# Designing a minibinder for a LuxR family protein

The target was a LuxR family regulatory protein from Lentzea, possibly a single domain of it.

Target sequence: MRELASTTTGLLVLVFAAHAEALVRHDPAGLAEVASRFEEAGFLLHAAEAAAESGDRVLFGQLIGACEGARTPALARTSLVPLTQREREVAVLAARGLTNRRIAESLVILVRTVDNHLSHAYAKLGIATRGELVPLFADDLAGRG

Starting binder: NPPAKSITKEELLELLLKRAAVSIEYFNEYQRGGPSRRTRELNRKGYRLREEVYEGREKFKKQ

Here is the predicted structure of the unmutated complex.
């Protein structure tokens, strides 16, 4: 409790200050460094934004991937980007227990495309595991009749 | 009344500060007790400020 919590708060203030400075100066390298600092602090949305502002596509992709595994719950539940029709279709079938191969067969798409839809859906829904889909789509499952 | 087409450095910094304060308050609230009505309100406010910061940044970039 002693230095970890206090150090984290102090580091956040410095990171936010560095972010503002890098934006005003149009400093891509500074924005990339700030993105790493935001990631270390658990502010994955801020990290992704700073990476996008830096123009570093590789860093941005890494941070979006990291959101799938280490997200903050509140940010995930308030995502402003809804599931696409395909992402929802895939998510519902996955919640019903179909394998990715069976989903791909059902929708007449590639298994890799199913993987991509699930990855995007997990990011948008703020979950990390397939099992977490079940409670989110309970109404769709209960509607089988 | 439409918003100005330009933004000063000071106005952009003010938007960034407002959002930073909300993000830090959200972090502190979440650490204290996890998800709550307050953390949901702070998160919603943070998303609105995110849009303002994005718009301000785009205006500043064009100057």

All structures and binding outcomes here are computed predictions based on modelled interfaces, not measurements.

## 1. E51P

The first candidate, with E51P in the binder's second helix, was a far poorer predicted binder than the start. E51 had made no consistent contact with the target, yet the candidate could not be placed reliably. Proline lacks the backbone NH that a helix needs for hydrogen bonding, so the likely cause was damage to the binder's fold.

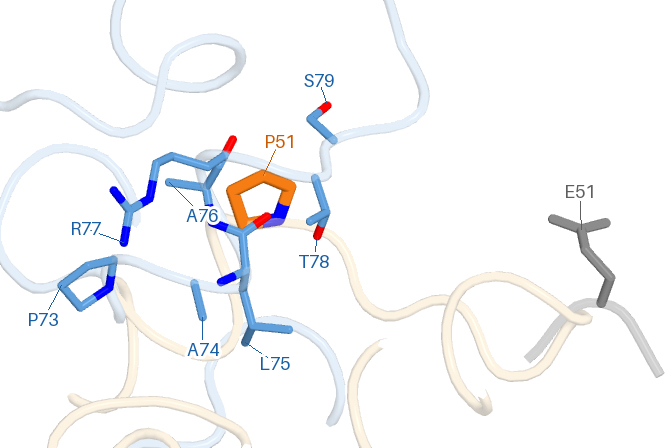
E51P laid onto the earlier pose near target residues P73 to S79, with the old side chain gray, the new one orange and the target's residues blue. In every panel, a dashed line is a polar contact in that particular model; the text counts only contacts that most of the models share.

## 2. F60Y

With F60Y, near the end of the second helix, computed binding stayed about level, and the start remained the running best. Both rings rested against target V24 and H26. Tyrosine added a hydrogen bond to the V24 backbone, and a shift in pose brought binder R50 against target T78. The new bond may only have repaid the cost of taking the hydroxyl out of water.

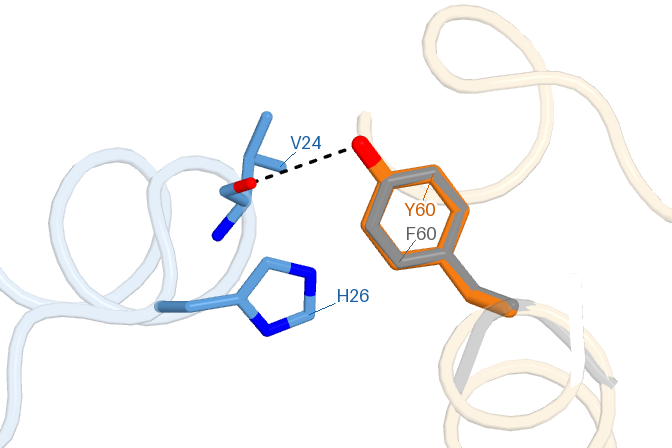
F60Y beside target V24 and H26, with the old binder laid onto the new pose.

## 3. S23I

The calculation disfavored S23I, in the first helix. Serine had touched target F16 and hydrogen-bonded to target H46. Isoleucine kept F16 and reached target L80, but had no hydroxyl for that bond. As the pose moved, binder L12 met target V24 while binder R19 left target H46. A small polar side chain seemed to suit this spot better than added hydrophobic bulk.

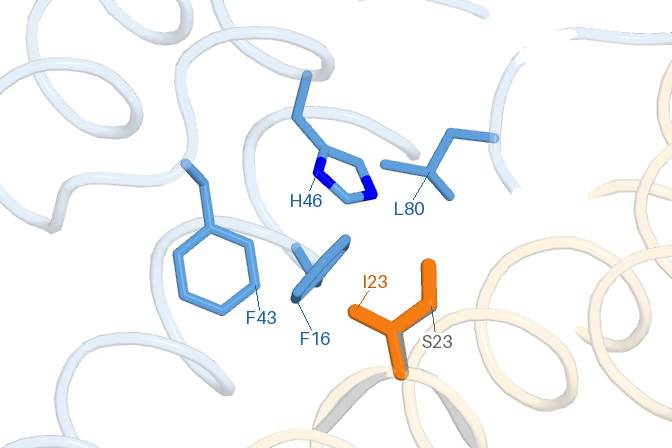
S23I among target F16, F43, H46 and L80, with the old binder laid onto the new pose.

## 4. L13F

L13F, also in the first helix, ranked worse than the start. Leucine had lain across target A20 and V24, whereas phenylalanine kept only A20 in an altered pose. The rigid ring probably fitted this helical surface less well.

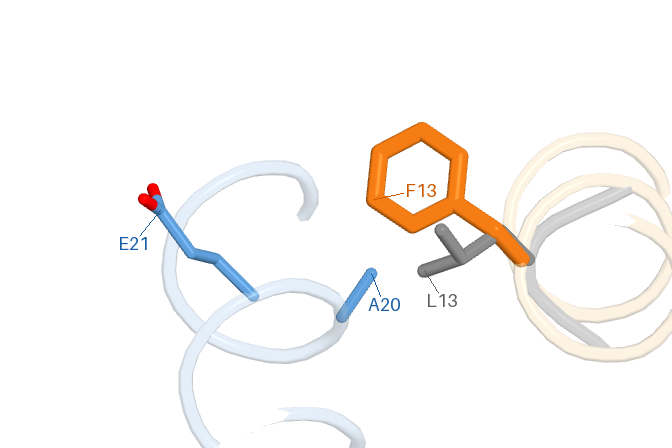
L13F near target A20 and E21, with the old binder laid onto the new pose.

## 5. L13K

At the same position, L13K gave a better predicted binder and became the running best. Lysine gave up leucine's contact with target A20, kept target V24 and formed a salt bridge with target E21. It plausibly suited a site where nonpolar surface bordered an acid, because its hydrocarbon stem could lie on the valine while its charged tip met the glutamate.

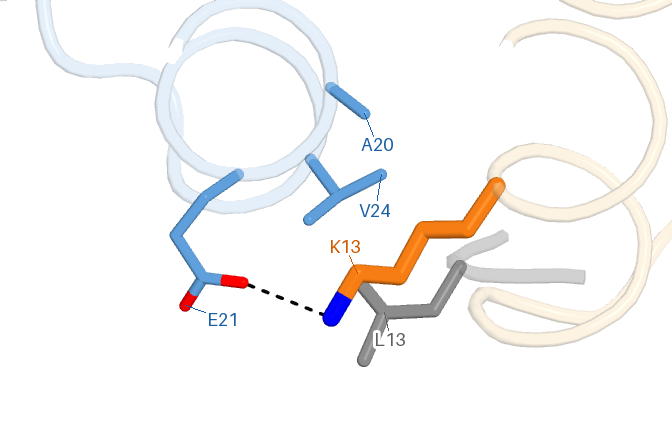
L13K with target A20, E21 and V24.

## 6. R57H

Computed binding went down with R57H, in the second helix. Arginine had lain against target L23 and E53, forming a salt bridge with the latter. Histidine, shorter and mostly neutral, touched both without the bridge. The pose also changed, and binder R19 lost its contact with target H46, so this candidate could not separate the effect of charge from that of shape.

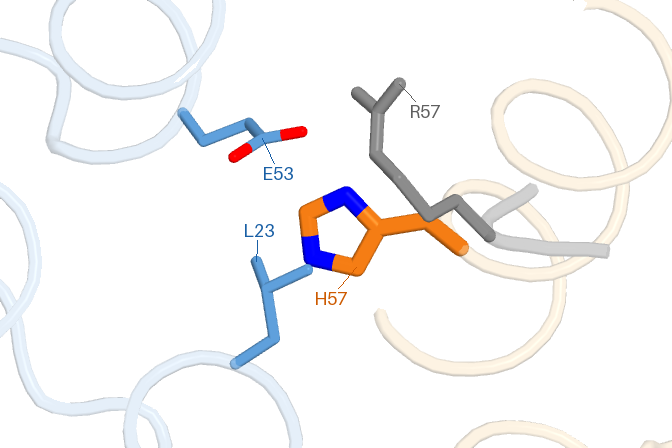
R57H beside target L23 and E53.

## 7. L17M

The first-helix substitution L17M was favored by the calculation and joined L13K in the running best. Leucine had only grazed target F16 and A20, while methionine settled against target F16 and A17. Its longer, unbranched side chain probably reached hydrophobic surface that leucine had covered poorly.

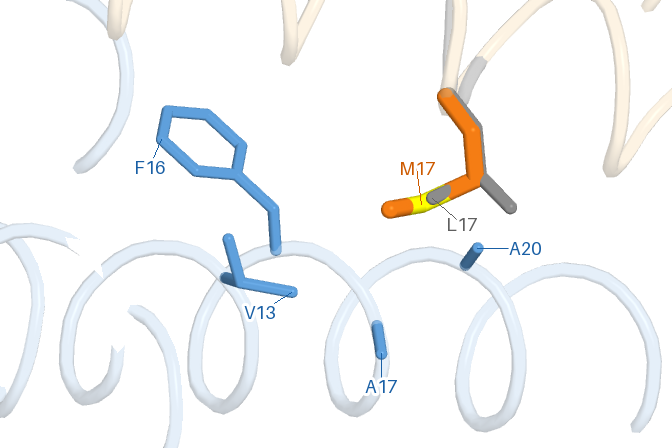
L17M among target V13, F16, A17 and A20, with the old binder laid onto the new pose.

## 8. A20G, T39S and F60Y

Combining A20G in the first helix with T39S and F60Y in the second gave a candidate that ranked far worse and had no dependable pose. Previously, binder A20 had sat against target F16, binder F60 had met target V24 and H26, and binder T39 had lacked a lasting contact. F60Y alone had been neutral in the starting design. Glycine was a reasonable suspect, since it removes a methyl group and loosens helices, but it was not tested separately.

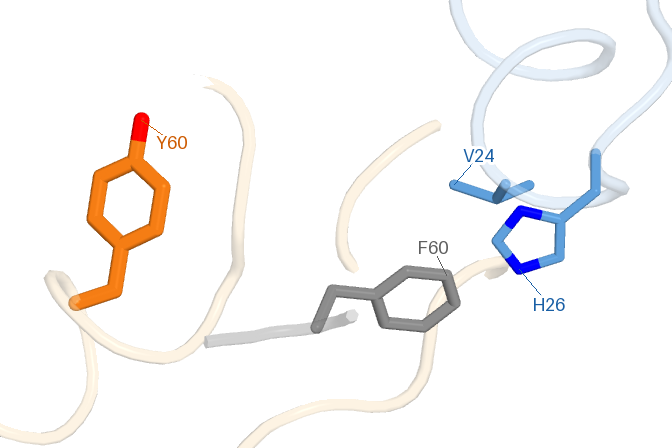
F60Y near target V24 and H26, with the candidate laid onto the earlier pose.

## 9. E51P

E51P was next tried in the binder carrying L13K and L17M, and computed binding fell steeply. The glutamate still had no steady partner on the target, and the proline candidate again had no trustworthy placement. The gains on the first helix apparently could not offset a disrupted second helix.

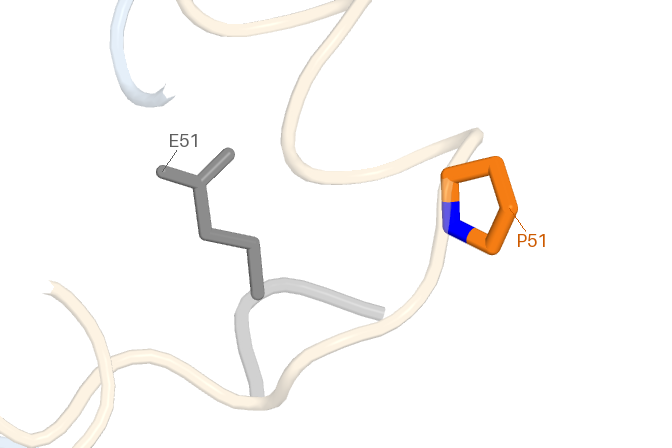
E51P laid onto the earlier pose, with no target residue near enough to draw.

## 10. N43Y, G46L and R50Y

Together, the second-helix substitutions N43Y, G46L and R50Y were strongly disfavored. Binder N43 had hydrogen-bonded to the backbone of target L125; tyrosine bonded to that of target V81 instead and leaned on target K124 and L125. Binder L46 just brushed target L80, where glycine had made no stable contact. Binder Y50 exchanged arginine's contact with target E49 for packing against target L45 and a hydrogen bond to target H46.

In the shifted pose, binder Y47 also gained target R88 and F137, and binder R57 gained target E49. These added contacts did not explain the result, and no single substitution could be blamed.

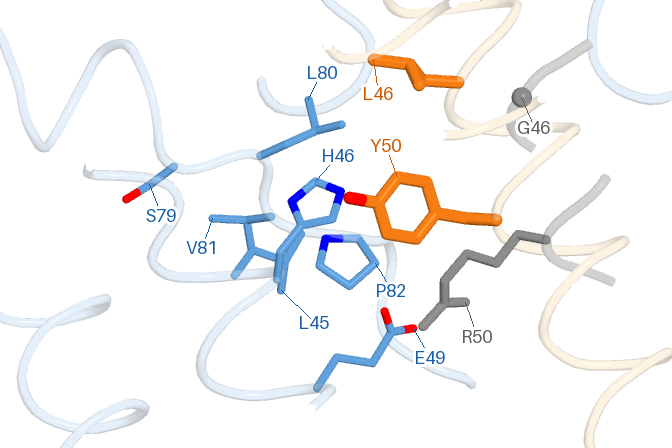
R50Y and G46L with target L45, H46, E49 and S79 to P82.

## 11. S23T, Y26E and R50H

This candidate carried S23T and Y26E in the first helix and R50H in the second, and it was a much poorer predicted binder. In the running best, binder S23 had engaged target F16 and H46, binder Y26 had skimmed target A74, and binder R50 had rested on target E49. No reliable pose emerged afterward. Adding an acid and removing an arginine might have disfavored the approach to the target's glutamates, but the individual effects remained unknown.

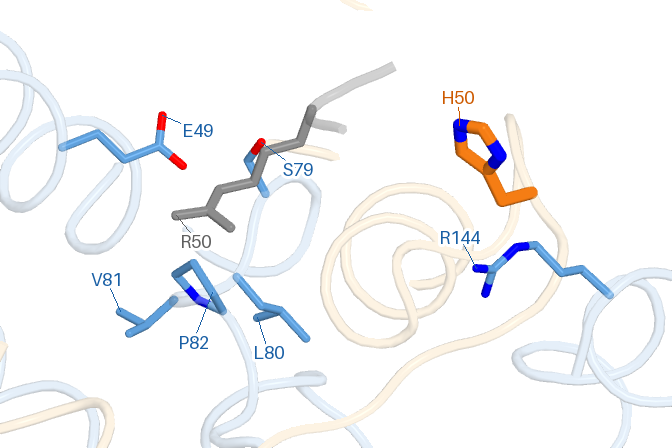
R50H laid onto the earlier pose near target E49, S79 to P82 and R144.

## 12. N28V

N28V, in the first helix, ranked about the same as the running best and was not kept. Asparagine had hydrogen-bonded to target T9, which valine scarcely reached. That bond appeared to contribute little overall, perhaps because water could satisfy the threonine equally well.

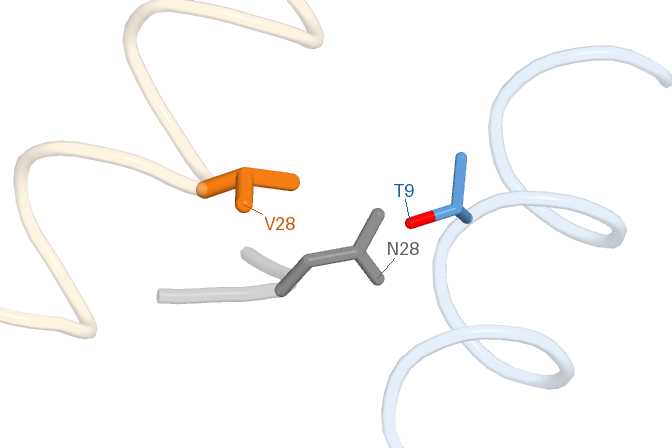
N28V beside target T9.

## 13. G33N

The calculation was indifferent to G33N, in the loop between the binder's helices, so glycine stayed. Neither residue made a persistent contact with the target, which was consistent with the unchanged ranking.

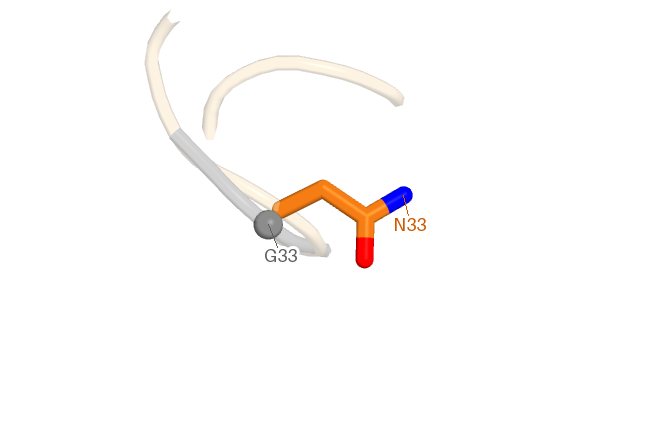
G33N with the old binder laid onto the new pose and no target residue near enough to draw.

## 14. R19S

R19S, in the first helix, was expected to hurt binding. Arginine had lain against target H46 and formed a salt bridge with target E49, and serine held neither. The pose moved, and binder S23 lost its hydrogen bond to target H46. The long, positive side chain may therefore have both paired with the acid and kept its neighbor in position.

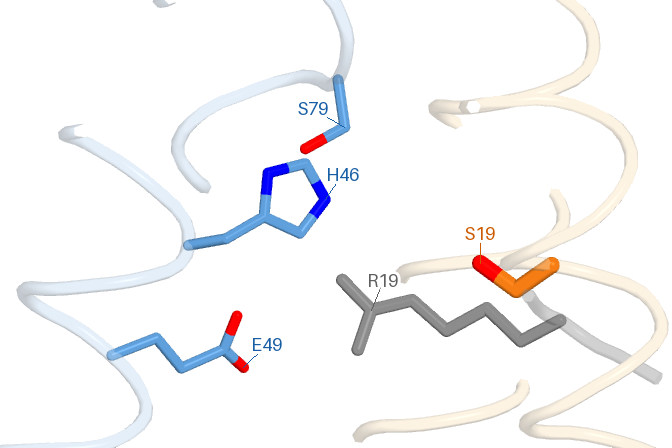
R19S with target H46, E49 and S79.

## 15. R57I

Computed binding hardly changed with R57I, in the second helix, and the substitution was set aside. Isoleucine preserved the contact with target L23 in a shifted pose but lost the salt bridge to target E53. The bridge thus seemed dispensable, which suggested that histidine's earlier setback involved its shape or the accompanying rearrangement more than lost charge.

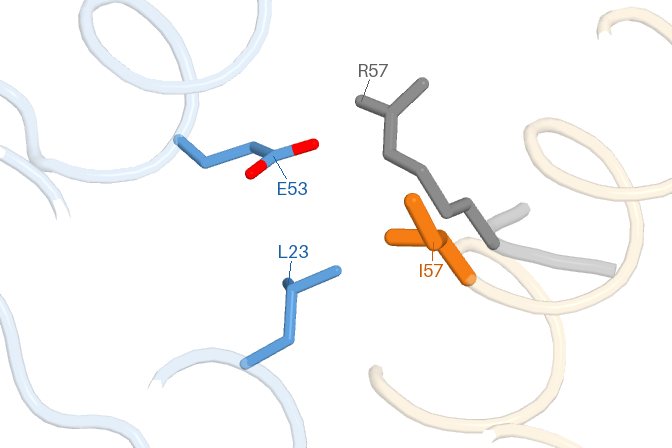
R57I beside target L23 and E53.

## 16. K5D, F27H and R57K

A candidate with K5D in the opening loop, F27H in the first helix and R57K in the second ranked better, and all three entered the running best. Binder position 5 had no regular target contact before or after. Binder H27 retained target F43 but gave up phenylalanine's contacts with target T8 and L12. Binder K57 kept target L23 and the salt bridge to target E53, and added a bridge to target E49.

Elsewhere, binder K13 gained target A20 and binder R44 gained target P135. Better charge pairing could have contributed, but none of the substitutions was tested alone.

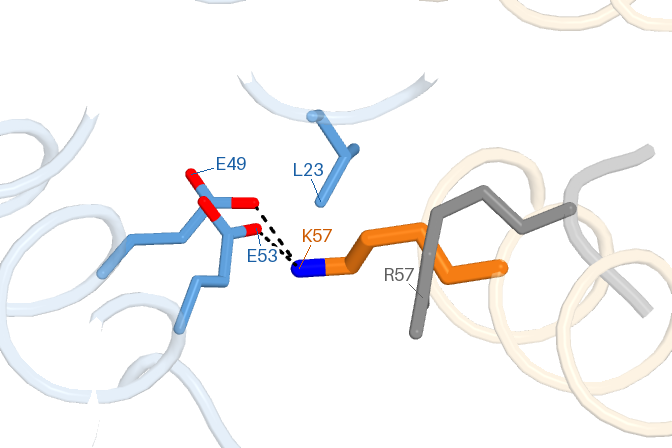
R57K with target L23, E49 and E53.

## 17. F60Y

Added to this running best, F60Y was expected neither to help nor to hurt, and it was not retained. As before, tyrosine kept phenylalanine's contacts with target V24 and H26 and hydrogen-bonded to the V24 backbone. In both backgrounds, the ring alone appeared sufficient.

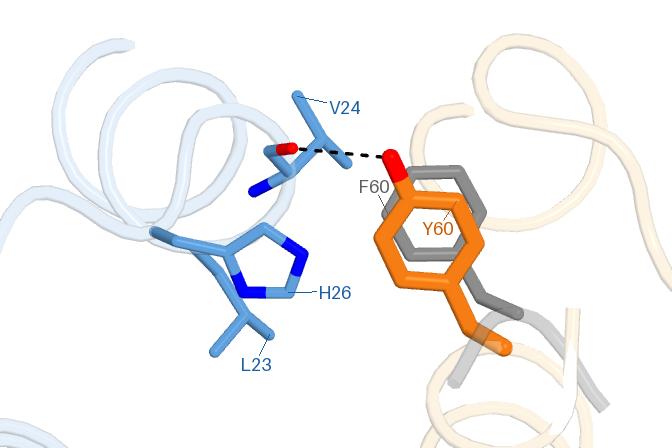
F60Y near target L23, V24 and H26.

## The final design

The overall best was candidate 16, which carried K5D, L13K, L17M, F27H and R57K. It was a far better predicted binder than the start, and its interface was modelled with confidence.

Final binder: NPPADSITKEELKELLMKRAAVSIEYHNEYQRGGPSRRTRELNRKGYRLREEVYEGKEKFKKQ

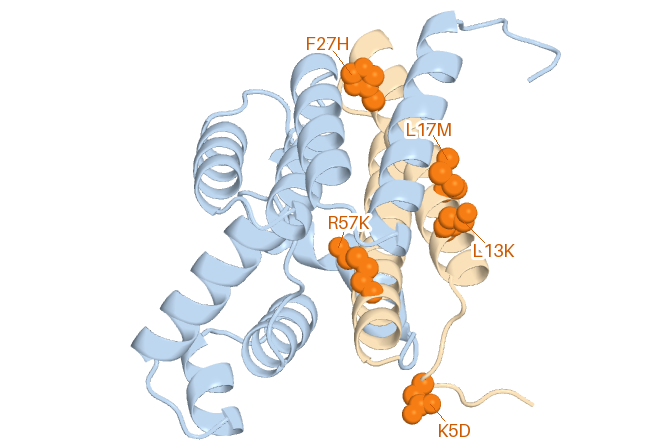
The final complex, with the target pale blue, the binder pale orange and the side chains that differ from the start as orange spheres.

## What the predictions favored

The predictions favored a first helix that covered the target's nonpolar stretch from L12 to V24. Binder M17, A20 and I24 gathered around target F16, while binder K9, L12 and L16, with F60 from the second helix, covered the area around target L23 and V24. Flexible methionine was preferred to leucine at binder position 17, and either phenylalanine or tyrosine served at 60.

Beside this patch, the calculation favored long, positive side chains facing acids: binder K13 at target E21 and binder R19 at target E49. Binder K57 bridged target E49 and E53, although isoleucine had matched arginine there. Small, polar binder S23 suited target H46. In the final model, binder E51 also paired with target R88.

The changes to avoid were proline at binder position 51, phenylalanine at 13, isoleucine at 23, histidine at 57 and shortening R19 to serine. Glycine at binder position 20 and bulky substitutions at 43, 46 and 50 were tested only within combinations, which fared much worse. Extra hydrogen bonds or contacts did not by themselves ensure better predicted binding.